Designing an antibody Fv against the flagellar protein FlbD

The target is FlbD from Clostridiaceae, whose residues carry no prefix: MIKLTGLNNREFYLNCELIEKIEVTPDTIISTTSDKKYVVKESPEVIIKSIIDFKRKYMMSIPEVIK

The starting Fv has heavy (H:) and light (L:) chains, each numbered sequentially: VH: QVQLKQSGPGLVQPGGSLSITCTVSGFSLTSYNIHWVRQSPGKGLEWLGVILSTGSTYYNTPFTSRLSINKDNSKSQVFFKMNSLQSNDTAIYYCARTGHKLSRALKYWGQGTLVTVSA VL: DIQMTQSPVILSVSPGERVSFSCRASQSISLALHWYQQRTNGSPRLLIKYVDMLLSGIPSRFSGSGSGTDFTLSINSVESEDIADYYCQQDLDLPWTFGAGTKLELK

A model of the two together, with the target as the first chain:
Amino acid sequence: MIKLTGLNNREFYLNCELIEKIEVTPDTIISTTSDKKYVVKESPEVIIKSIIDFKRKYMMSIPEVIK
Amino acid sequence: QVQLKQSGPGLVQPGGSLSITCTVSGFSLTSYNIHWVRQSPGKGLEWLGVILSTGSTYYNTPFTSRLSINKDNSKSQVFFKMNSLQSNDTAIYYCARTGHKLSRALKYWGQGTLVTVSA
Amino acid sequence: DIQMTQSPVILSVSPGERVSFSCRASQSISLALHWYQQRTNGSPRLLIKYVDMLLSGIPSRFSGSGSGTDFTLSINSVESEDIADYYCQQDLDLPWTFGAGTKLELK
């Protein structure tokens, strides 16, 4: 789950595994795999960072993967 | 390499107009937005507006009546014009660009243009 | 508009000391916070984007932390080249807004 901010300044959490597309028109629009659309204040870069940070926290709780 | 070069300093009389040209290299104005920020002793760093890669513009509210940003993509030039300057408009004016299209962090800055509004 | 408040106004430290810069937003800005360095007569230089993402070429002694409304820039061992003004900036809402800055000086 990542935290996002709607245009009305309401925060909500989204399952990032459901994100299909992020686009700018010029608002940031998240499209889900079920064709739901969310207009958010965050830039695409900060959304991607939030996803990476969430996944890193999960990976930090698992033994290091040998590459 | 990405560069933004600004036209030289200006002295403006009260009520006068300011024009700054930001000439870019290393990228296309059809791919990146150009932001304008000024720095003054009274208000510090202040975001003024942006011209998008598409040519659309957004201005900070106090400036909407007197600020105009235009560009010529083929010349790689962005034109900043502000009218009705007063003494509190004395500042260093910057053009700036983000590091990449998905970012809002301003990585590349022009050298700045000192504009003095004489008493 | 989102107000960004930096403290203190001036930090005086000796070389090699650890220093921290505070930036507070008037409302939550999530992770939409950037740090800039400005040396005398220079343009702003982006140091850290989105709280903790160090830009290429920035020394590893710089780091950032925080979320929501409370953010910190740290230098773990100050060097003389770090003498500058430091600014935070939010990008969540237009107009983008900057803090008033913190001056770093050496004792």

Binding has not been measured, and every structure and outcome here is a computed prediction.

What happens when L:K49H/L:Y50H places two histidines where the framework meets CDR-L2? The variant scores below the starting design, which remains the baseline, meaning the best design so far. The salt bridge from L:K49 to E45 and the hydrogen bond from L:Y50 to S43 disappear, as do hydrogen bonds from H:L102 and L:S28. Histidine, shorter and mostly neutral, probably replaces neither side chain well.

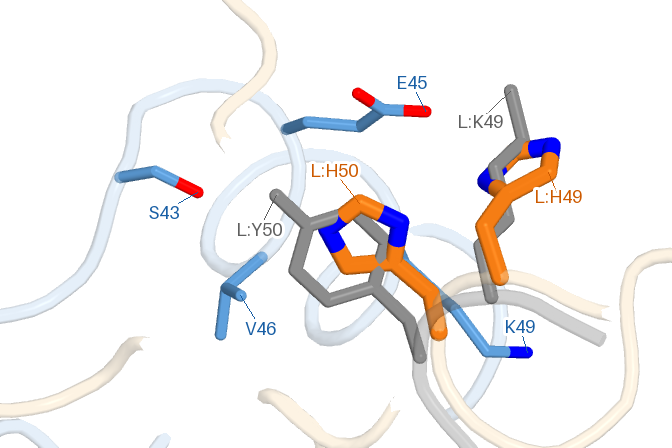
L:K49H/L:Y50H near S43, E45, V46 and K49, with old side chains gray, new ones orange and target residues blue. Throughout, dashed lines are the polar contacts of just the one model drawn; the description keeps to bonds found in a majority of the models.

How does H:R104H/L:S30N/L:K49H fare? It is expected to be a much weaker binder. In the baseline, H:R104 of CDR-H3 hydrogen-bonds to T28 and the K41 backbone and rests against S43, while L:S30 grazes E42. The variant cannot be placed reliably. Losing two long, positive side chains may be the cause, but the changes cannot be separated.

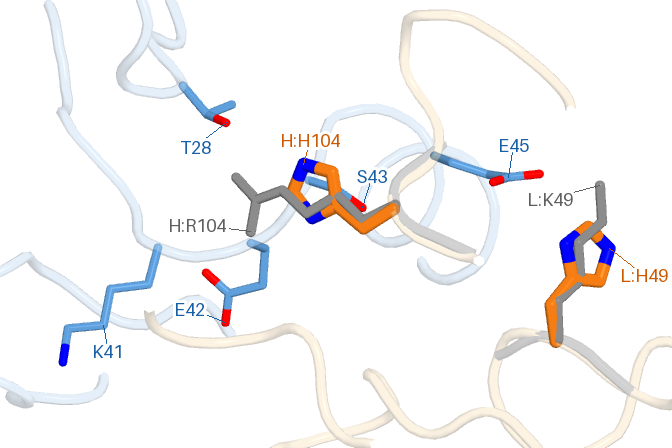
H:R104H/L:K49H laid onto the baseline pose, with T28, K41, S43 and E45.

What does H:L52Y/L:Y50D do? The pair is predicted to be advantageous and becomes the baseline. In CDR-H2, H:Y52 reaches P26, whereas leucine had no stable contact. L:D50 gives up the S43 hydrogen bond and V46 contact and brings negative charge near E45, while L:L31 settles against K49. Aromatic rings pack well on proline, so that gain may outweigh the repulsion.

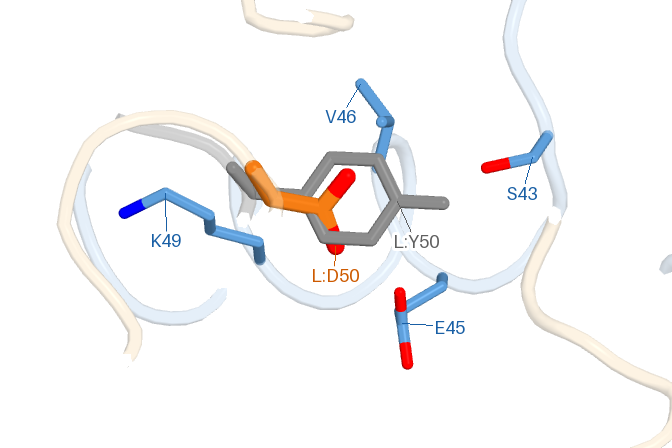
L:Y50D with S43, E45, V46 and K49.

Where does H:S103M/L:D50Y/L:D93M land? It scores far below the baseline, with no dependable bound structure. Tyrosine returns, but the methionines remove the H:S103 hydroxyl that bonds to E45 and the L:D93 charge in CDR-L3 that pairs with K41. Nonpolar side chains plausibly suit these charged partners poorly.

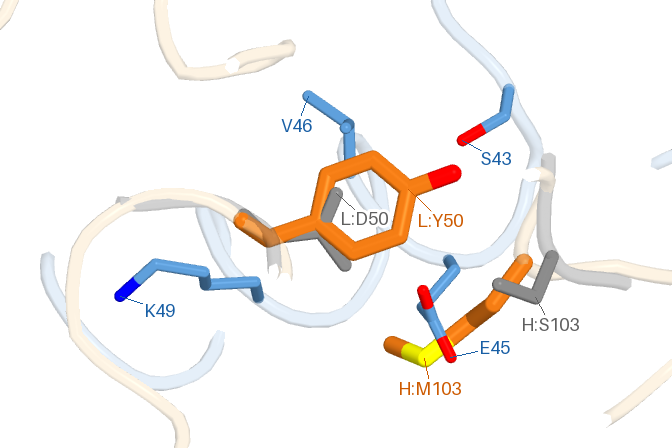
H:S103M/L:D50Y laid onto the baseline pose, with S43, E45, V46 and K49.

What is the effect of L:L31G in CDR-L1? This single change is predicted to be severely damaging. The leucine lies against V46 and K49, and without it the Fv's placement becomes uncertain. Glycine offers no side chain for packing and may also loosen the loop.

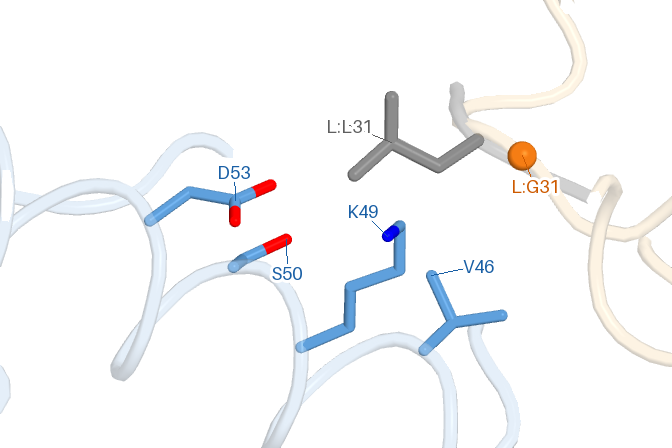
L:L31G with V46, K49, S50 and D53.

How does H:L102F in CDR-H3 compare? It is predicted to be tolerated, scoring about level, and the baseline keeps leucine. Phenylalanine retains the P44 contact and the backbone hydrogen bond with E45, which needs no particular side chain. It also reaches V24, to no evident benefit.

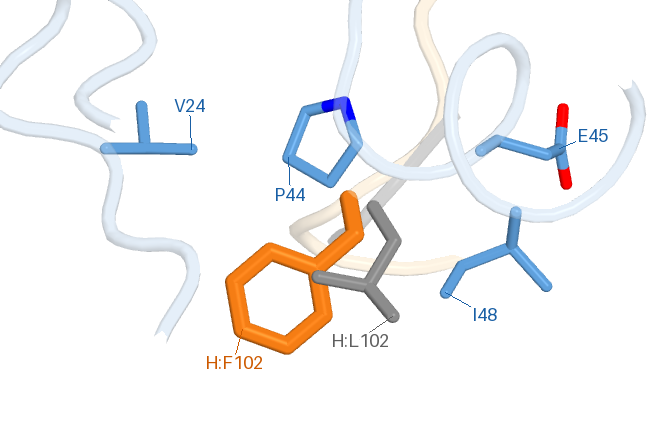
H:L102F with V24, P44, E45 and I48.

What follows from H:R104S/L:S30F/L:L31D? The result is far inferior by the score. Serine is probably too short for arginine's bonds to T28 and K41, aspartate puts charge where leucine met V46 and K49, and phenylalanine adds bulk beside E42. Without a reliable pose, any of these could be responsible.

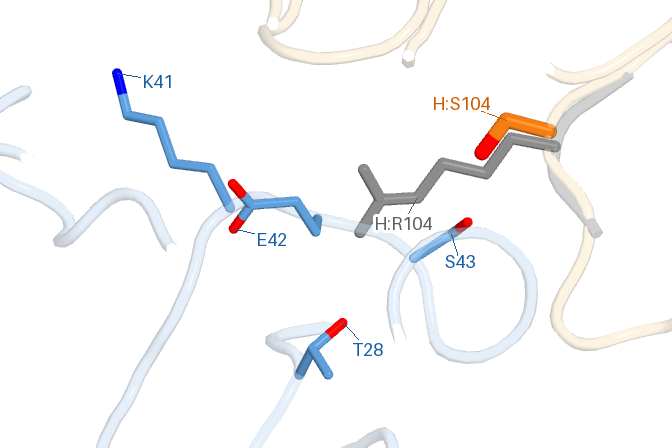
H:R104S laid onto the baseline pose, with T28, K41, E42 and S43.

What about H:T54S/L:S30N/L:D50Y? This design scores above the baseline and replaces it. Where L:S30 only rested on E42, L:N30 hydrogen-bonds to E42 and the K3 backbone, as its longer amide allows. L:Y50 recovers the S43 bond and V46 contact and removes the like charge beside E45, although L:L31 eases away from K49. Neither H:T54 nor H:S54 makes steady contact, so the light-chain changes are the likelier contributors.

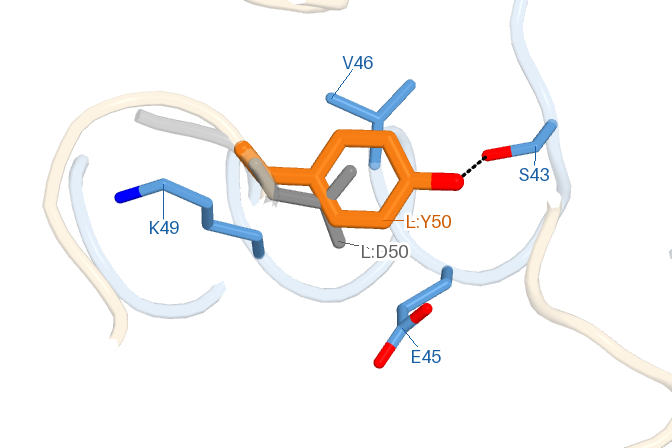
L:D50Y with S43, E45, V46 and K49.

How does the design respond to H:Y52M/L:A32I/L:L92Q? A much weaker binder is expected, and no trustworthy pose emerges. The ring on P26 is gone, and a polar amide replaces the leucine lying against K41 and E42. Branched isoleucine may also crowd the spot where alanine just brushes V46.

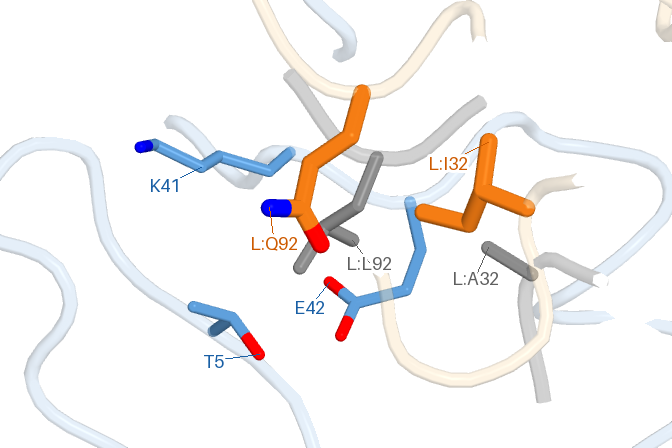
L:A32I/L:L92Q with T5, K41 and E42.

What does L:A32S do on its own? It is superior by the score and is carried forward. This CDR-L1 serine lightly touches E42 as well as V46. A small hydroxyl may suit the partly polar surroundings, but no new hydrogen bond appears, and the contacts do not really explain the gain.

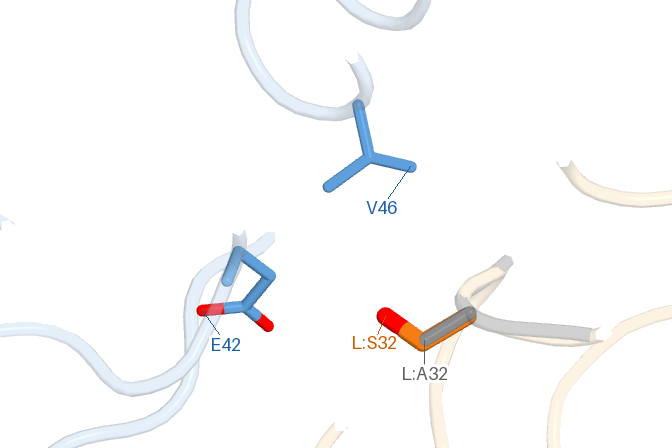
L:A32S with E42 and V46.

What comes of H:H100D/L:L31F/L:Y50W? The set is predicted to be highly damaging. H:H100 of CDR-H3 hydrogen-bonds to E45, whereas aspartate confronts it with a like charge. L:W50 bonds to E45 instead of S43 and leaves V46, and the H:L102 backbone bond and packing by L:K49 and L:M53 are lost. L:F31 rests on K49 and S50, but apparently cannot offset the disruption around E45.

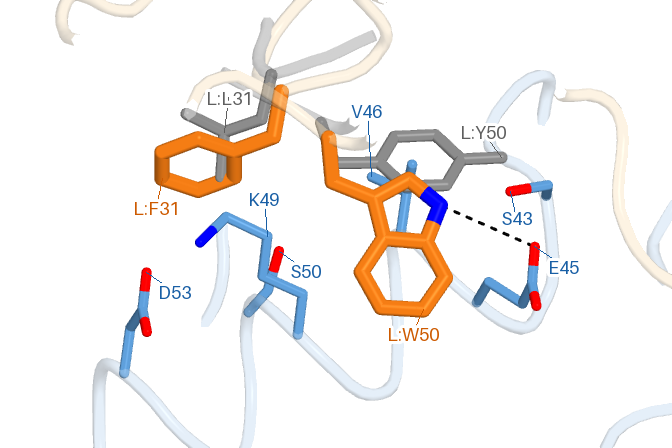
L:L31F/L:Y50W with S43, E45, V46, K49 and S50.

How does H:S103Y/L:S32H turn out? It scores far below the baseline. H:Y103 trades the serine's hydrogen bond to E45 for packing against P44 and E45, while L:H32 presses on E42, S43 and V46 and bonds to the S43 backbone. Meanwhile H:H100 loses E45 and H:Y52 loses P26, suggesting that the larger rings push established contacts apart.

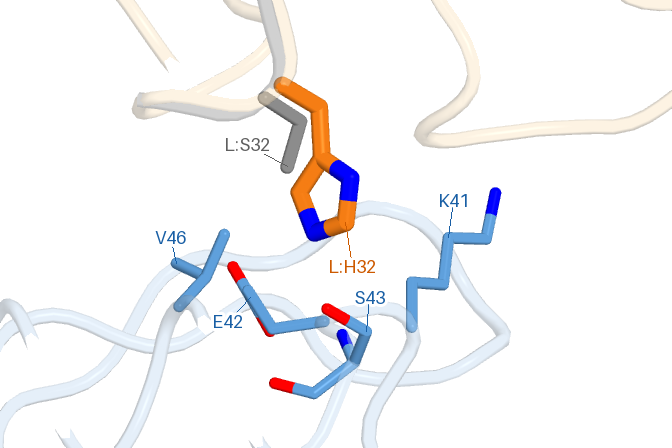
L:S32H with K41, E42, S43 and V46.

What if three tyrosines enter through H:L102Y/L:K49Y/L:D93Y? The variant is expected to be a weaker binder. H:Y102 adds V24, much as the tolerated phenylalanine did. L:Y49 and L:Y93 still touch E45 and K41 respectively, and L:Y93 adds N9, but both salt bridges vanish. The lost charge pairing is the likelier cost.

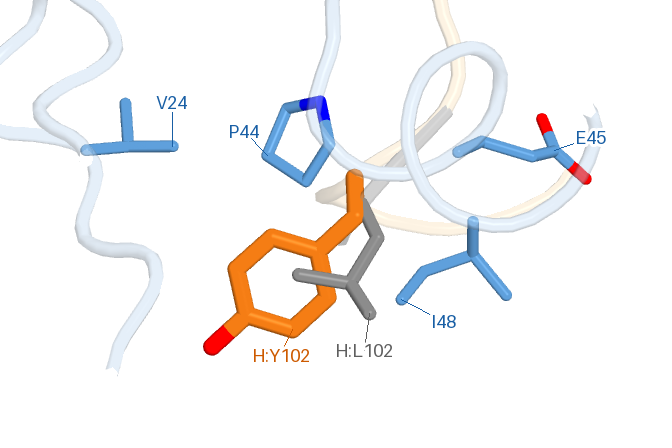
H:L102Y with V24, P44, E45 and I48.

Where does L:Y50I/L:L92Y stand? By the score it is greatly inferior. Isoleucine preserves packing against E45, V46 and K49 but has no hydroxyl for S43. L:Y92 gains a hydrogen bond to T5 while leaving E42, and the bond from L:S28 to E11 breaks. Either change could account for the drop.

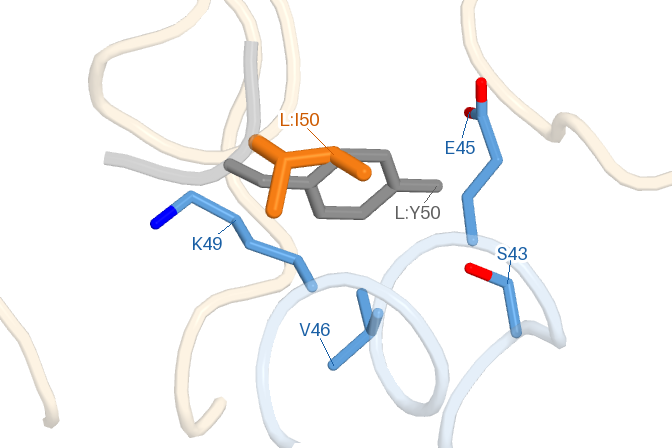
L:Y50I with S43, E45, V46 and K49.

What results from L:N30S/L:L92G? The pair is predicted to be very damaging. Serine loses the asparagine's bonds to K3 and E42, glycine hardly reaches K41, and L:S28 again loses E11. Shortening both side chains seems to leave this edge of the interface unsupported.

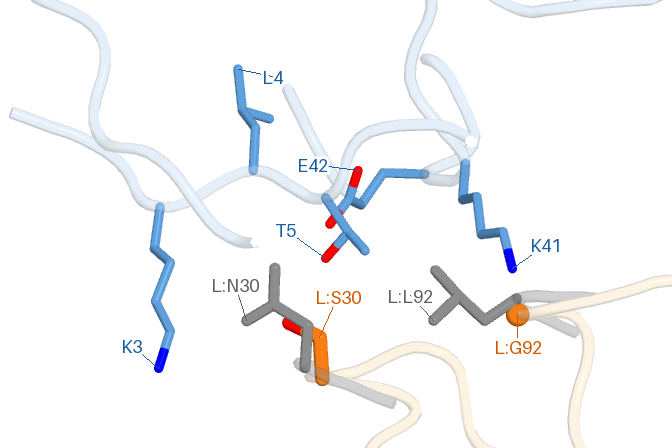
L:N30S/L:L92G with K3, L4, T5, K41 and E42.

How does H:G99N/L:D93S perform? It scores about the same as the baseline and is not adopted. Neither H:G99 nor H:N99 holds a contact with the target. L:S93 replaces the salt bridge to K41 with a hydrogen bond, suggesting that a neutral polar partner can suffice there.

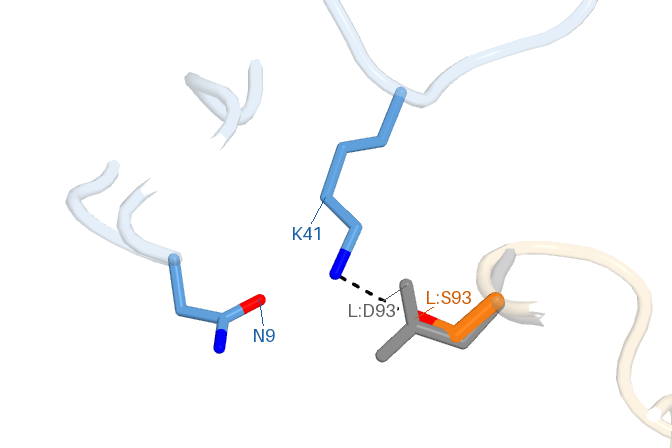
L:D93S with N9 and K41.

What happens with H:S103R/L:K49N/L:L92Y? This variant is expected to be a far weaker binder, and its position on the target is unresolved. Both the serine and the lysine that engage E45 are replaced, and a ring displaces leucine beside K41 and E42. Arginine could complement E45 in charge, but may be too large for the serine's place.

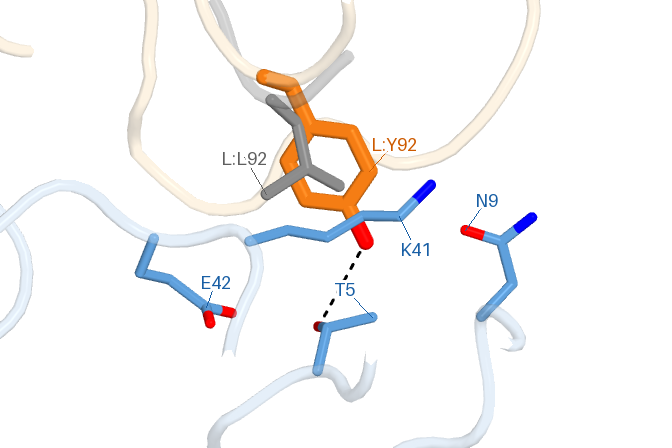
L:L92Y with T5, N9, K41 and E42.

The best design overall carries H:L52Y/H:T54S/L:S30N/L:A32S, scores far above the start and has a confidently predicted interface: VH: QVQLKQSGPGLVQPGGSLSITCTVSGFSLTSYNIHWVRQSPGKGLEWLGVIYSSGSTYYNTPFTSRLSINKDNSKSQVFFKMNSLQSNDTAIYYCARTGHKLSRALKYWGQGTLVTVSA VL: DIQMTQSPVILSVSPGERVSFSCRASQSINLSLHWYQQRTNGSPRLLIKYVDMLLSGIPSRFSGSGSGTDFTLSINSVESEDIADYYCQQDLDLPWTFGAGTKLELK

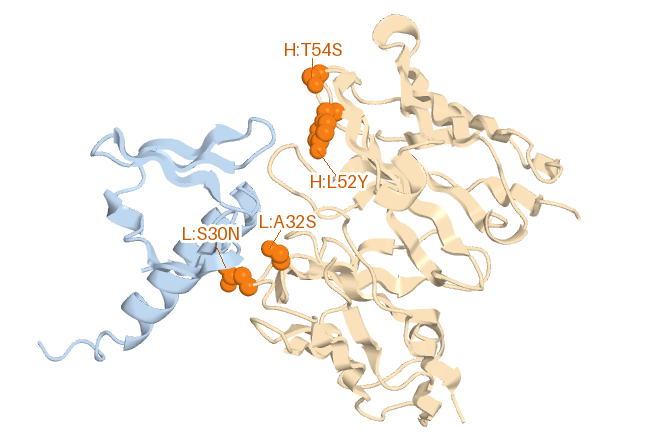
The whole final complex, with the target pale blue, the binder pale orange and side chains that differ from the start as orange spheres.

The predictions favor a binder that surrounds E45 with complementary partners: hydrogen bonds from H:H100 and a small H:S103, a backbone bond from H:L102, and positive charge at L:K49. Nearby, they favor a long H:R104 reaching T28 and the K41 backbone, and L:Y50, which both bonds to S43 and lies along the helix at E45, V46 and K49. Around this core, the preferred design has an aromatic H:Y52 on P26, an amide at L:N30 for K3 and E42, a small polar L:S32, and leucines at L:L31 and L:L92. There is some latitude at H:L102, which accepts phenylalanine, and at L:D93, where serine can also engage K41.

The predictions generally disfavor bulk at H:S103 or L:S32, glycine in place of L:L31 or L:L92, and trading the polar contacts around E45 for extra packing. Most of these preferences come from trials with several changes, so they are less certain than those isolated by L:L31G, L:A32S and H:L102F.